A phenylalanine sat in a loop near the very start of the target chain, its large aromatic side chain marking a site rich in methionines and tyrosines. The target was the beta subunit of a C-deglycosylation enzyme from Bacillota, and the binder was a helical minibinder of 82 residues. All structures here were computed models, and all binding outcomes were predictions drawn from them, not measurements.

Target sequence: MGFAMRMNFVDVVVDDSLKNYHVDGKNMGYQFDIRLSYYRGHFLSVIDEFAVKVDGFEVPSERIKFCLNGKEFSPVEFDKCYTEFWQAIKPATIRVCFPGGLPKGEHDIDVVLFFRSPYMPIGPDHQYMPVDSCGSKRLTITD

Starting binder: QIDLEKLSEKELDKILQKQMKEQFFDYLVEGIREGKFPDVKESEARSLVDEISDKVFAGEELSEKQFRLFSLVFSRYPEALQ

The predicted pose of the binder on its target:
Amino acid sequence: MGFAMRMNFVDVVVDDSLKNYHVDGKNMGYQFDIRLSYYRGHFLSVIDEFAVKVDGFEVPSERIKFCLNGKEFSPVEFDKCYTEFWQAIKPATIRVCFPGGLPKGEHDIDVVLFFRSPYMPIGPDHQYMPVDSCGSKRLTITD
Amino acid sequence: QIDLEKLSEKELDKILQKQMKEQFFDYLVEGIREGKFPDVKESEARSLVDEISDKVFAGEELSEKQFRLFSLVFSRYPEALQ
């Protein structure tokens, strides 16, 4: 793997954000919040890689909804999201379709997130600084 | 530690530039020791990192040798550059 700039300004995975969610009274899965590890906002189209593991198991991208600005996106749509701006420090919610949700207790959340920042051009033809915004955190389901 | 709410963008940019130089240097030295960059001597690593980083943040053009090294360092899949 090549070099990517890693910033330690904010935690990517937001403390105390893991919970199950219900639709029409049915537990349809779980969610947690993440932030970009940078002090400037970015459009979703600059995301190069996004993946989630929970308790060591990779979550298929088709089970993920990326929730931002009152809208939901599939990770496979990011490269076309030229107008969706992710503000600095503002959390996005990752919703995972997993009927029955996660059991009460601690769960390991691992997020792979790499993006390119147009604020840091590094070469011709829109070559931008790759940023490592990966994060890991143990969070708790309390209900 | 870094408080995003108390620092100006100019101050944050300075912190970012310093972090980039440190991380680039560490990565370059590790890669040299692993044989990834055979044309680069470890004794040259600091000056290469500082010169390249200063040019990037100033928006200045890199030399062809500097650009090739920088591109290899930032490649996620190094074989795509070969």
């Amino acid at each position: 793997m090549g070099f990517a700039m890693r910033m330690n300004f904010v935690d990517v995975v937001v403390d105390d954000s893991l919970k199950n969610y219900h639709v029409d009274g049915k537990n349809m899965g779980y969610q947690f919040d993440i932030r970009l590890s940078y002090y400037r906002g970015h459009f979703l189209s600059v995301i190069d890689e996004f993946a989630v593991k929970v308790d060591g198991f990779e979550v298929p991208s088709e089970r993920i909804k990326f929730c931002l600005n009152g809208k939901e996106f599939s990770p496979v749509e990011f490269d076309k999201c030229y107008t969706e701006f992710w503000q600095a420090i503002k959390p996005a919610t990752i919703r995972v379709c997993f009927p029955g949700g996660l059991p009460k207790g601690e769960h390991d959340i691992d997020v792979v997130l790499f993006f390119r920042s147009p604020y840091m051009p590094i070469g011709p033809d829109h070559q931008y600084m790759p940023v490592d915004s990966c994060g890991s955190k143990r969070l708790t389901i309390t209900d | 530690q870094i408080d995003l709410e108390k620092l100006s963008e100019k101050e944050l940019d300075k912190i970012l530039q310093k972090q980039m130089k440190e991380q680039f240097f560490d990565y370059l030295v590790e890669g040299i020791r692993e044989g990834k960059f055979p044309d680069v001597k470890e004794s040259e690593a600091r000056s290469l990192v500082d010169e390249i980083s200063d040019k990037v943040f100033a928006g200045e053009e890199l030399s062809e040798k500097q650009f090739r090294l920088f591109s290899l360092v930032f490649s996620r899949y190094p074989e795509a550059l070969q």

Each candidate carried one or two edits to the binder and was compared with the current lead, the best design up to that point.

## Candidate 1: Phe74→Leu

Phe74 lay in the binder's third helix. Its contacts were unknown, since the starting design could not be placed reliably on the target. The predicted effect of Phe74→Leu on binding was a large improvement, and this candidate became the current lead.

Leu74 rested against the target's Phe3 and Pro130. A smaller, branched hydrophobic side chain probably fitted there more easily than a rigid ring.

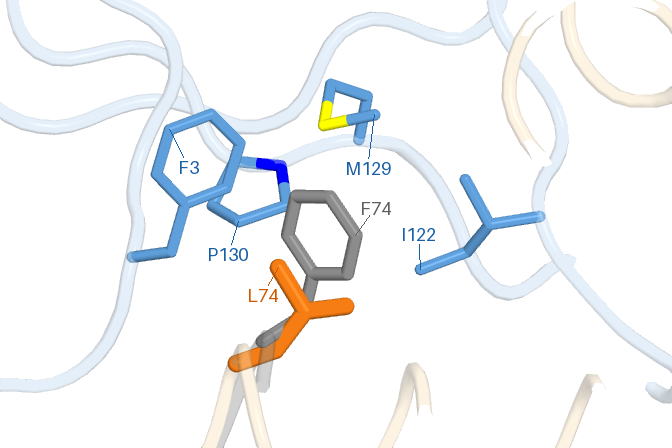
Phe74→Leu beside the target's Phe3, Ile122, Met129 and Pro130, with the old side chain gray, the new one orange and target residues blue. Throughout, dashed lines are the polar contacts of just the one model drawn; the text follows the consensus of the predictions, so the two can differ.

## Candidate 2: Leu16→Phe

Leu16, in the first helix, touched the target's Met5, Met7, Phe9, Tyr38, Tyr39 and Met120. At first pass, Leu16→Phe seemed to hurt predicted binding, and it was dropped.

Phe16 kept those partners except Phe9. The binder's Gln23 gained the target's Met5, but its Leu12, Asp13 and Phe70 each lost an interaction. The ring may have been too bulky, nudging the helix out of place.

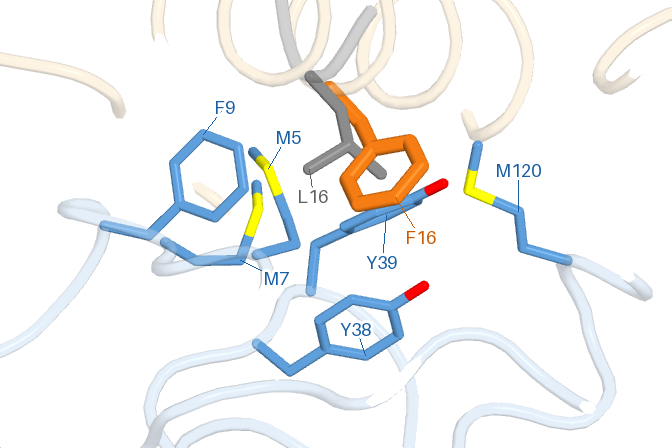
Leu16→Phe among the target's Met5, Met7, Phe9, Tyr38, Tyr39 and Met120.

## Candidate 3: Glu9→Asp

Glu9, also in the first helix, formed a salt bridge with the target's Arg40. Set against the current lead, the Glu9→Asp variant showed inferior modelled binding and was not kept.

Asp9 only grazed Arg40, and the binder's Asp13 lost its backbone hydrogen bond to the target's Tyr39. Aspartate has the same charge but one methylene fewer, so reach was the likely problem.

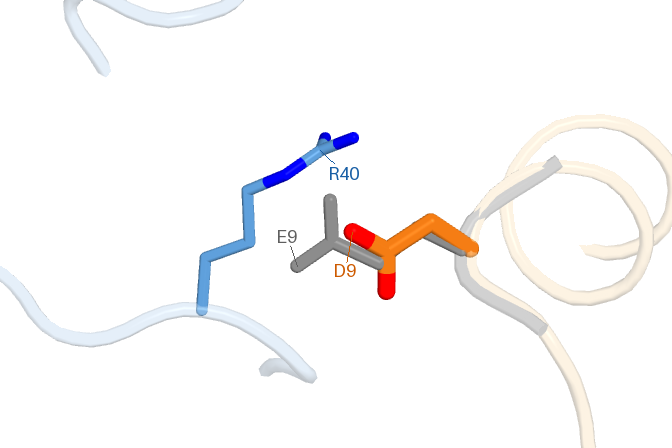
Glu9→Asp near the target's Arg40.

## Candidate 4: Leu16→Pro and Gln23→Asn

Leu16 occupied the hydrophobic cluster around the target's Met7 and Tyr38. Gln23, two helical turns on, touched the target's Phe3 and Arg6 and hydrogen-bonded to the Arg6 backbone. Given both edits, the binder was expected to bind far worse, so the current lead stayed.

No dependable complex emerged. Proline disrupts helices and asparagine is shorter than glutamine, so either edit could have been responsible.

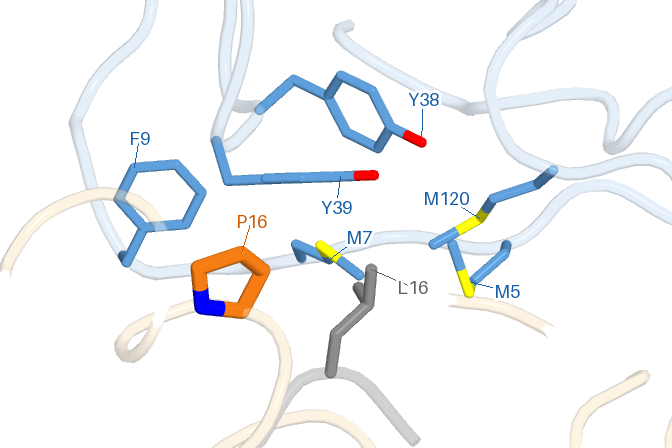
Leu16→Pro with the target's Met5, Met7, Phe9, Tyr38, Tyr39 and Met120.

## Candidate 5: Leu4→Lys and Phe70→Tyr

Leu4, in the binder's opening loop, contacted the target's Phe9 and Ile89. Phe70, in the third helix, lay against the target's Ile122 and Met129. In the modelled complex, the pair was strongly affinity-reducing and was discarded.

The binder's position became uncertain. Both edits brought polar groups to hydrophobic contacts, a plausible cost that could not be assigned to either alone.

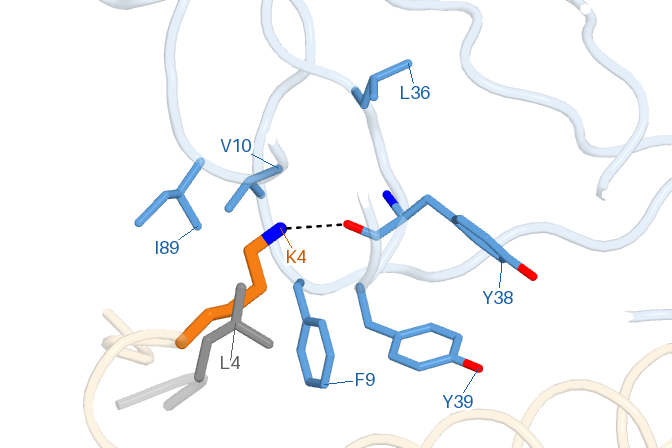
Leu4→Lys near the target's Phe9, Val10, Tyr38, Tyr39 and Ile89.

## Candidate 6: Met20→Phe and Phe57→Leu

Met20, in the first helix, touched the target's Met5 and Met129, while Phe57, in the second, touched the target's Met120. The computed effect on binding was roughly neutral, and the current lead was retained.

Phe20 added the target's Phe3, Leu57 kept Met120, and the binder's Leu74 reached Met129. Both positions may have tolerated another hydrophobic shape, or a gain may have cancelled a loss.

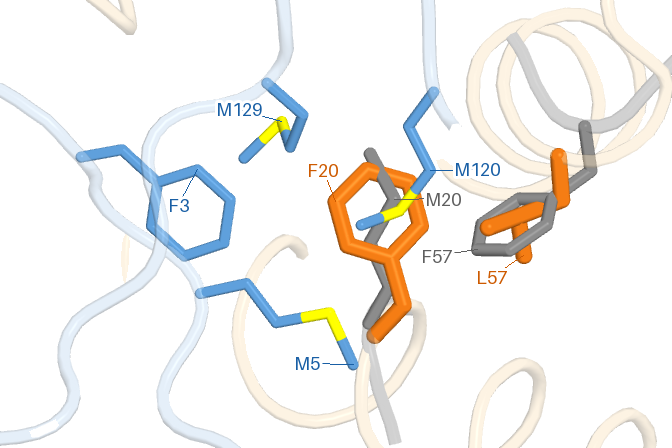
Met20→Phe and Phe57→Leu with the target's Phe3, Met5, Met120 and Met129.

## Candidate 7: Tyr27→Leu and Phe67→Ile

Tyr27, in the first helix, covered the target's Gly2 and Phe3 and hydrogen-bonded to the Met1 backbone. Phe67, in the third, met the target's Gly123, Pro124 and Gln127. Together, the edits seemed to hurt predicted binding severely and were not adopted.

The model no longer settled on a reliable arrangement. Two flat rings had been removed from loop surfaces, and either loss might have mattered.

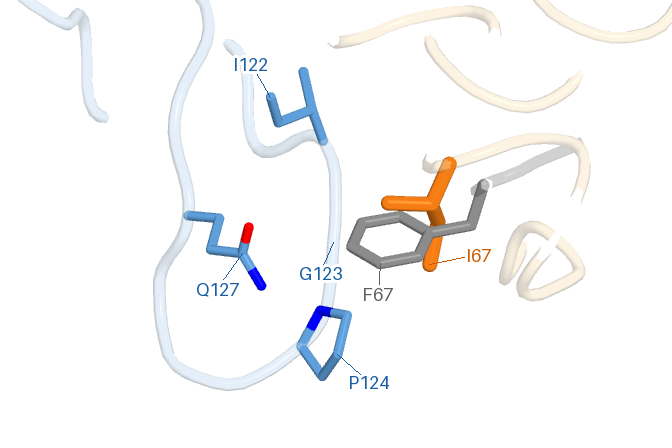
Phe67→Ile, with the variant laid onto the earlier design's pose, near the target's Ile122, Gly123, Pro124 and Gln127.

## Candidate 8: Leu16→Pro

This time Leu16, with its hydrophobic partners including the target's Met5, Phe9 and Tyr39, was edited alone. Against the current lead, the variant's predicted binding was far inferior, and it was rejected.

Again the binder could not be placed with confidence, so proline alone sufficed to explain candidate 4. Lacking a backbone NH, it probably distorted the helix while removing much of leucine's contact surface.

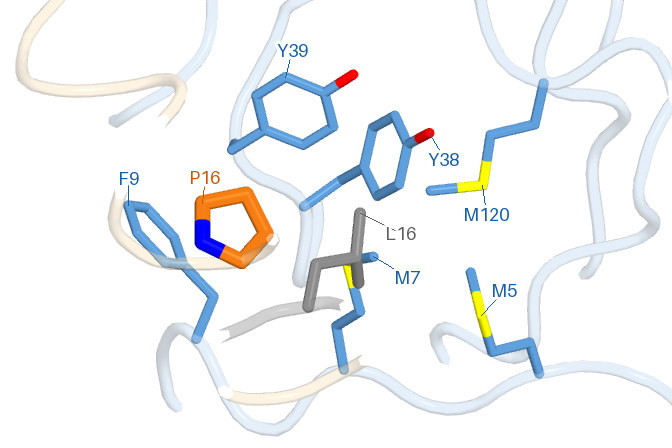
Leu16→Pro amid the target's Met5, Met7, Phe9, Tyr38, Tyr39 and Met120.

## Candidate 9: Leu12→Gln

Leu12, one turn before Leu16, leaned on the target's Phe9 and Tyr39. With Leu12→Gln, the binder was predicted to bind much worse, and the current lead stood.

No trustworthy binding mode remained. Glutamine is close to leucine in size, so the likely cause was its polar amide, which costs energy to bury against aromatic rings.

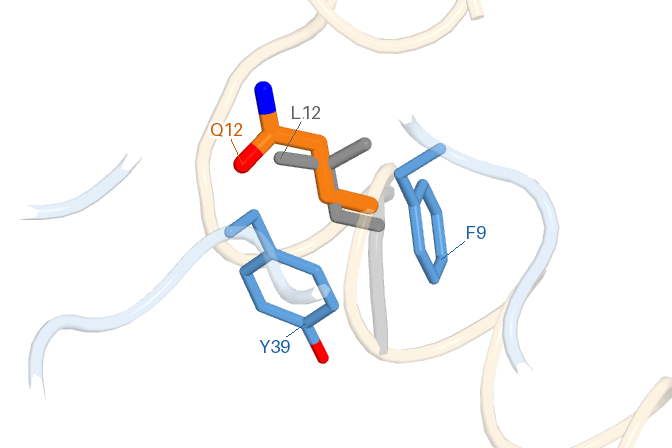
Leu12→Gln, with the variant superposed on the earlier design's pose, beside the target's Phe9 and Tyr39.

## Candidate 10: Gln23→Phe

Gln23 lay against the target's Phe3 and Arg6, with a hydrogen bond to the Arg6 backbone. Gln23→Phe was modelled as a strongly affinity-reducing change and went no further.

The complex was too uncertain to yield contacts. Phenylalanine cannot replace that hydrogen bond, suggesting that this position needed a polar group able to reach the target's main chain.

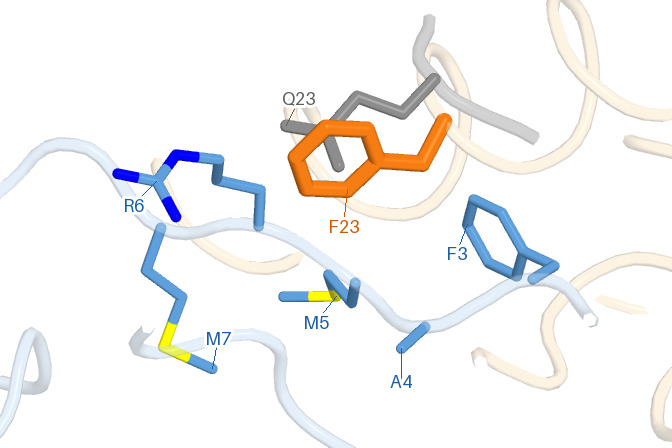
Gln23→Phe, with the variant placed in the earlier design's pose, alongside the target's Phe3 through Met7.

## Candidate 11: Leu4→Ile and Val56→Ile

Leu4 touched the target's Phe9 and Ile89, and Val56, in the second helix, touched the target's Ile122. The predicted effect on binding was an improvement, making this candidate the current lead.

Ile4 kept both partners and added the target's Tyr39, Ile56 stayed on Ile122, and the binder's Glu5 reached Ile89. A closer hydrophobic fit was the likely reason, though neither edit was tested alone.

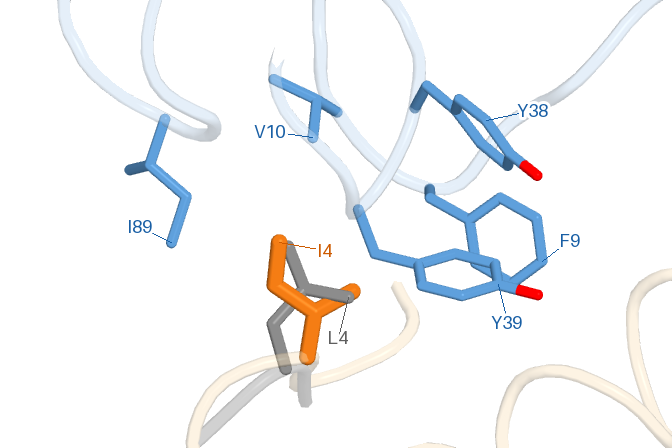
Leu4→Ile near the target's Phe9, Val10, Tyr38, Tyr39 and Ile89.

## Candidate 12: Gln19→Leu and Arg76→Phe

Gln19, in the first helix, hydrogen-bonded to the target's Asn8. Arg76, in a loop after the third helix, just brushed the target's Pro130. The two edits seemed to hurt computed binding badly and were set aside.

The binder shifted, and neither new side chain held a steady contact. Despite some gains elsewhere, its Leu12 and Ile15 lost the target's Phe9, and its Leu16 lost Met5. Removing the Asn8 bond may have contributed.

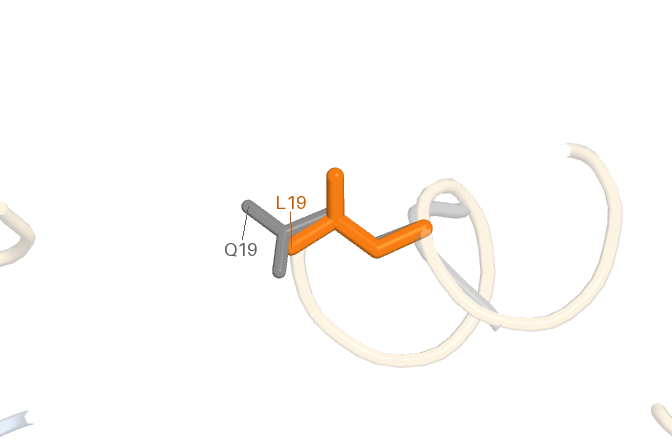
Gln19→Leu, with the old binder laid onto the new pose and no target residue close enough to draw.

## Candidate 13: Ile4→Val and Gln23→Ala

Ile4 contacted the target's Phe9, Tyr39 and Ile89, while Gln23 still touched the target's Phe3 and bonded to its Arg6 backbone. Compared with the current lead, predicted binding was far inferior, and neither edit was kept.

No reliable complex formed in the model. Every replacement of Gln23 had now accompanied this result, although the smaller Val4 could have shared the blame.

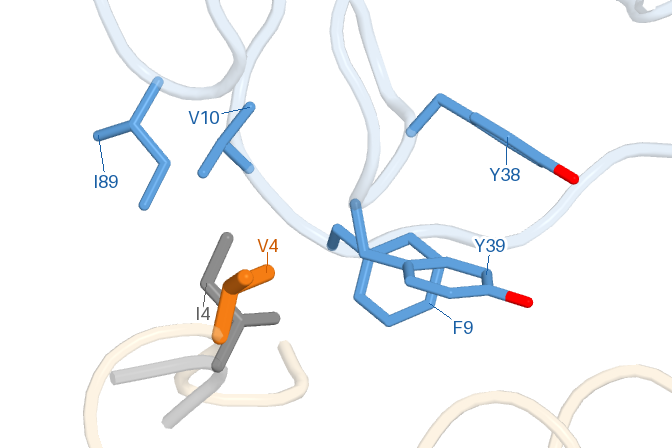
Ile4→Val with the target's Phe9, Val10, Tyr38, Tyr39 and Ile89.

## Candidate 14: Phe67→Tyr and Phe70→Ile

In the current lead, Phe67 touched the target's Pro124, and Phe70 touched its Ile122 and Met129. Given these edits, the binder was expected to bind far better, and it became the current lead.

Tyr67 lay against the target's Ile122 and Gln127 and hydrogen-bonded to Gln127, while Ile70 kept only Ile122. The binder's Leu12 gained a backbone hydrogen bond to the target's Tyr39. The target's Met120 traded the binder's Leu16 for Ile56, and the Glu5 contact disappeared. The new hydroxyl and the smaller side chain may both have helped seat the helix.

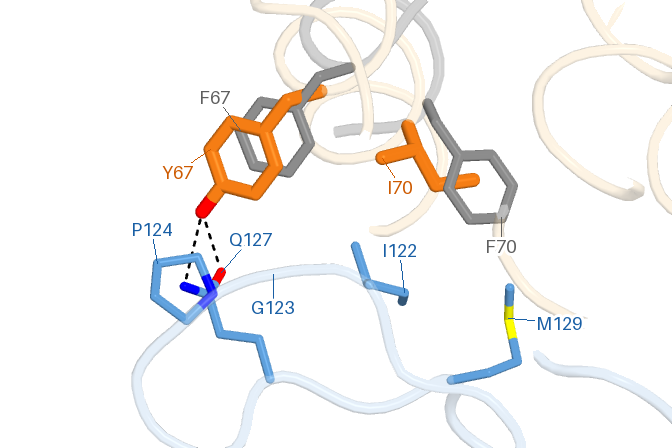
Phe67→Tyr and Phe70→Ile beside the target's Ile122, Gly123, Pro124, Gln127 and Met129.

## Candidate 15: Gln19→Leu and Tyr27→Phe

Gln19 held its hydrogen bond to the target's Asn8, and Tyr27 covered the target's Gly2 and Phe3. The pair was predicted to be affinity-reducing and was not carried forward.

Phe27 kept the same partners, but Leu19 only skimmed the target's Met5 and Met7. The binder's Leu16 regained Met120, while Leu12 lost Phe9 and both Leu12 and Asp13 lost backbone bonds to Tyr39. As in candidate 12, the missing Gln19 amide was a suspect, though never isolated.

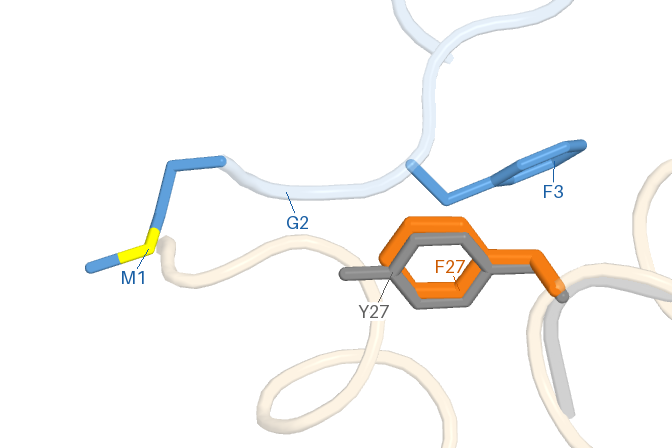
Tyr27→Phe next to the target's Met1, Gly2 and Phe3.

## Candidate 16: Ile15→Tyr and Met20→Phe

Ile15, in the first helix, touched the target's Phe9, and Met20 touched its Met5 and Met129. The modelled effect on binding was a large reduction, leaving the current lead unchanged.

Tyr15 added the target's Met7, and Phe20 added its Phe3 and Met120. Yet the binder's Leu12 lost Phe9, and both backbone bonds to Tyr39 vanished. Since Phe20 had appeared in the neutral candidate 6, crowding by Tyr15 seemed the likelier cause, although the surrounding sequence differed.

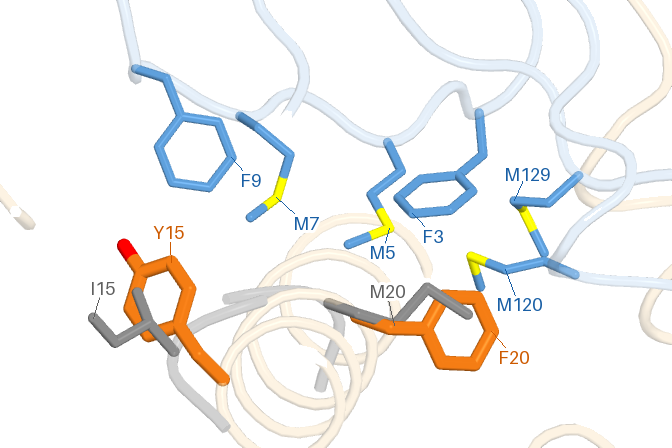
Ile15→Tyr and Met20→Phe among the target's Phe3, Met5, Met7, Phe9, Met120 and Met129.

## The final design and its interface

Candidate 14 was the best overall, combining Leu4→Ile, Val56→Ile, Phe67→Tyr, Phe70→Ile and Phe74→Leu. It had a confidently modelled interface and far better predicted binding than the start.

Final binder: QIDIEKLSEKELDKILQKQMKEQFFDYLVEGIREGKFPDVKESEARSLVDEISDKIFAGEELSEKQYRLISLVLSRYPEALQ

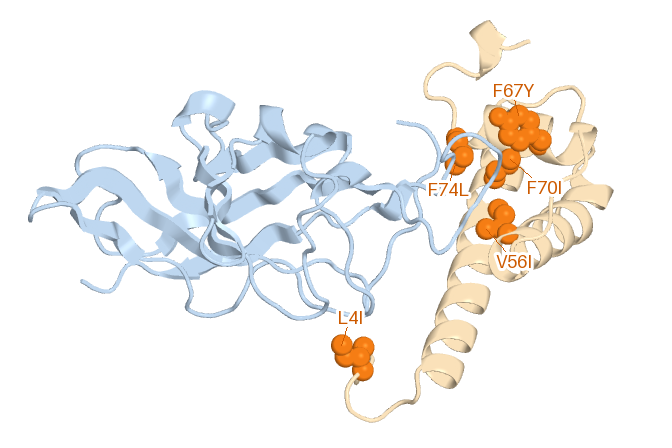
The final complex, with the target pale blue, the binder pale orange and side chains that differ from the start as orange spheres.

The predictions favored aliphatic side chains at binder positions 4, 12, 15 and 16, gathered around the target's Phe9 and Tyr39, with leucine at 12 and 16. They also favored keeping polar residues that reached their partners: the binder's Glu9 and Asp13 for the target's Arg40, Gln19 for Asn8, and Gln23 for the Arg6 backbone.

Elsewhere, the preferred binder set Leu74 and Tyr27 against the target's Phe3, Ile56 against Met120, Ile70 against Ile122, and Tyr67 within hydrogen-bonding reach of Gln127. The predictions argued against proline or added bulk in the middle of the first helix, polar groups in the hydrophobic cluster, and shortening or removing the polar anchors.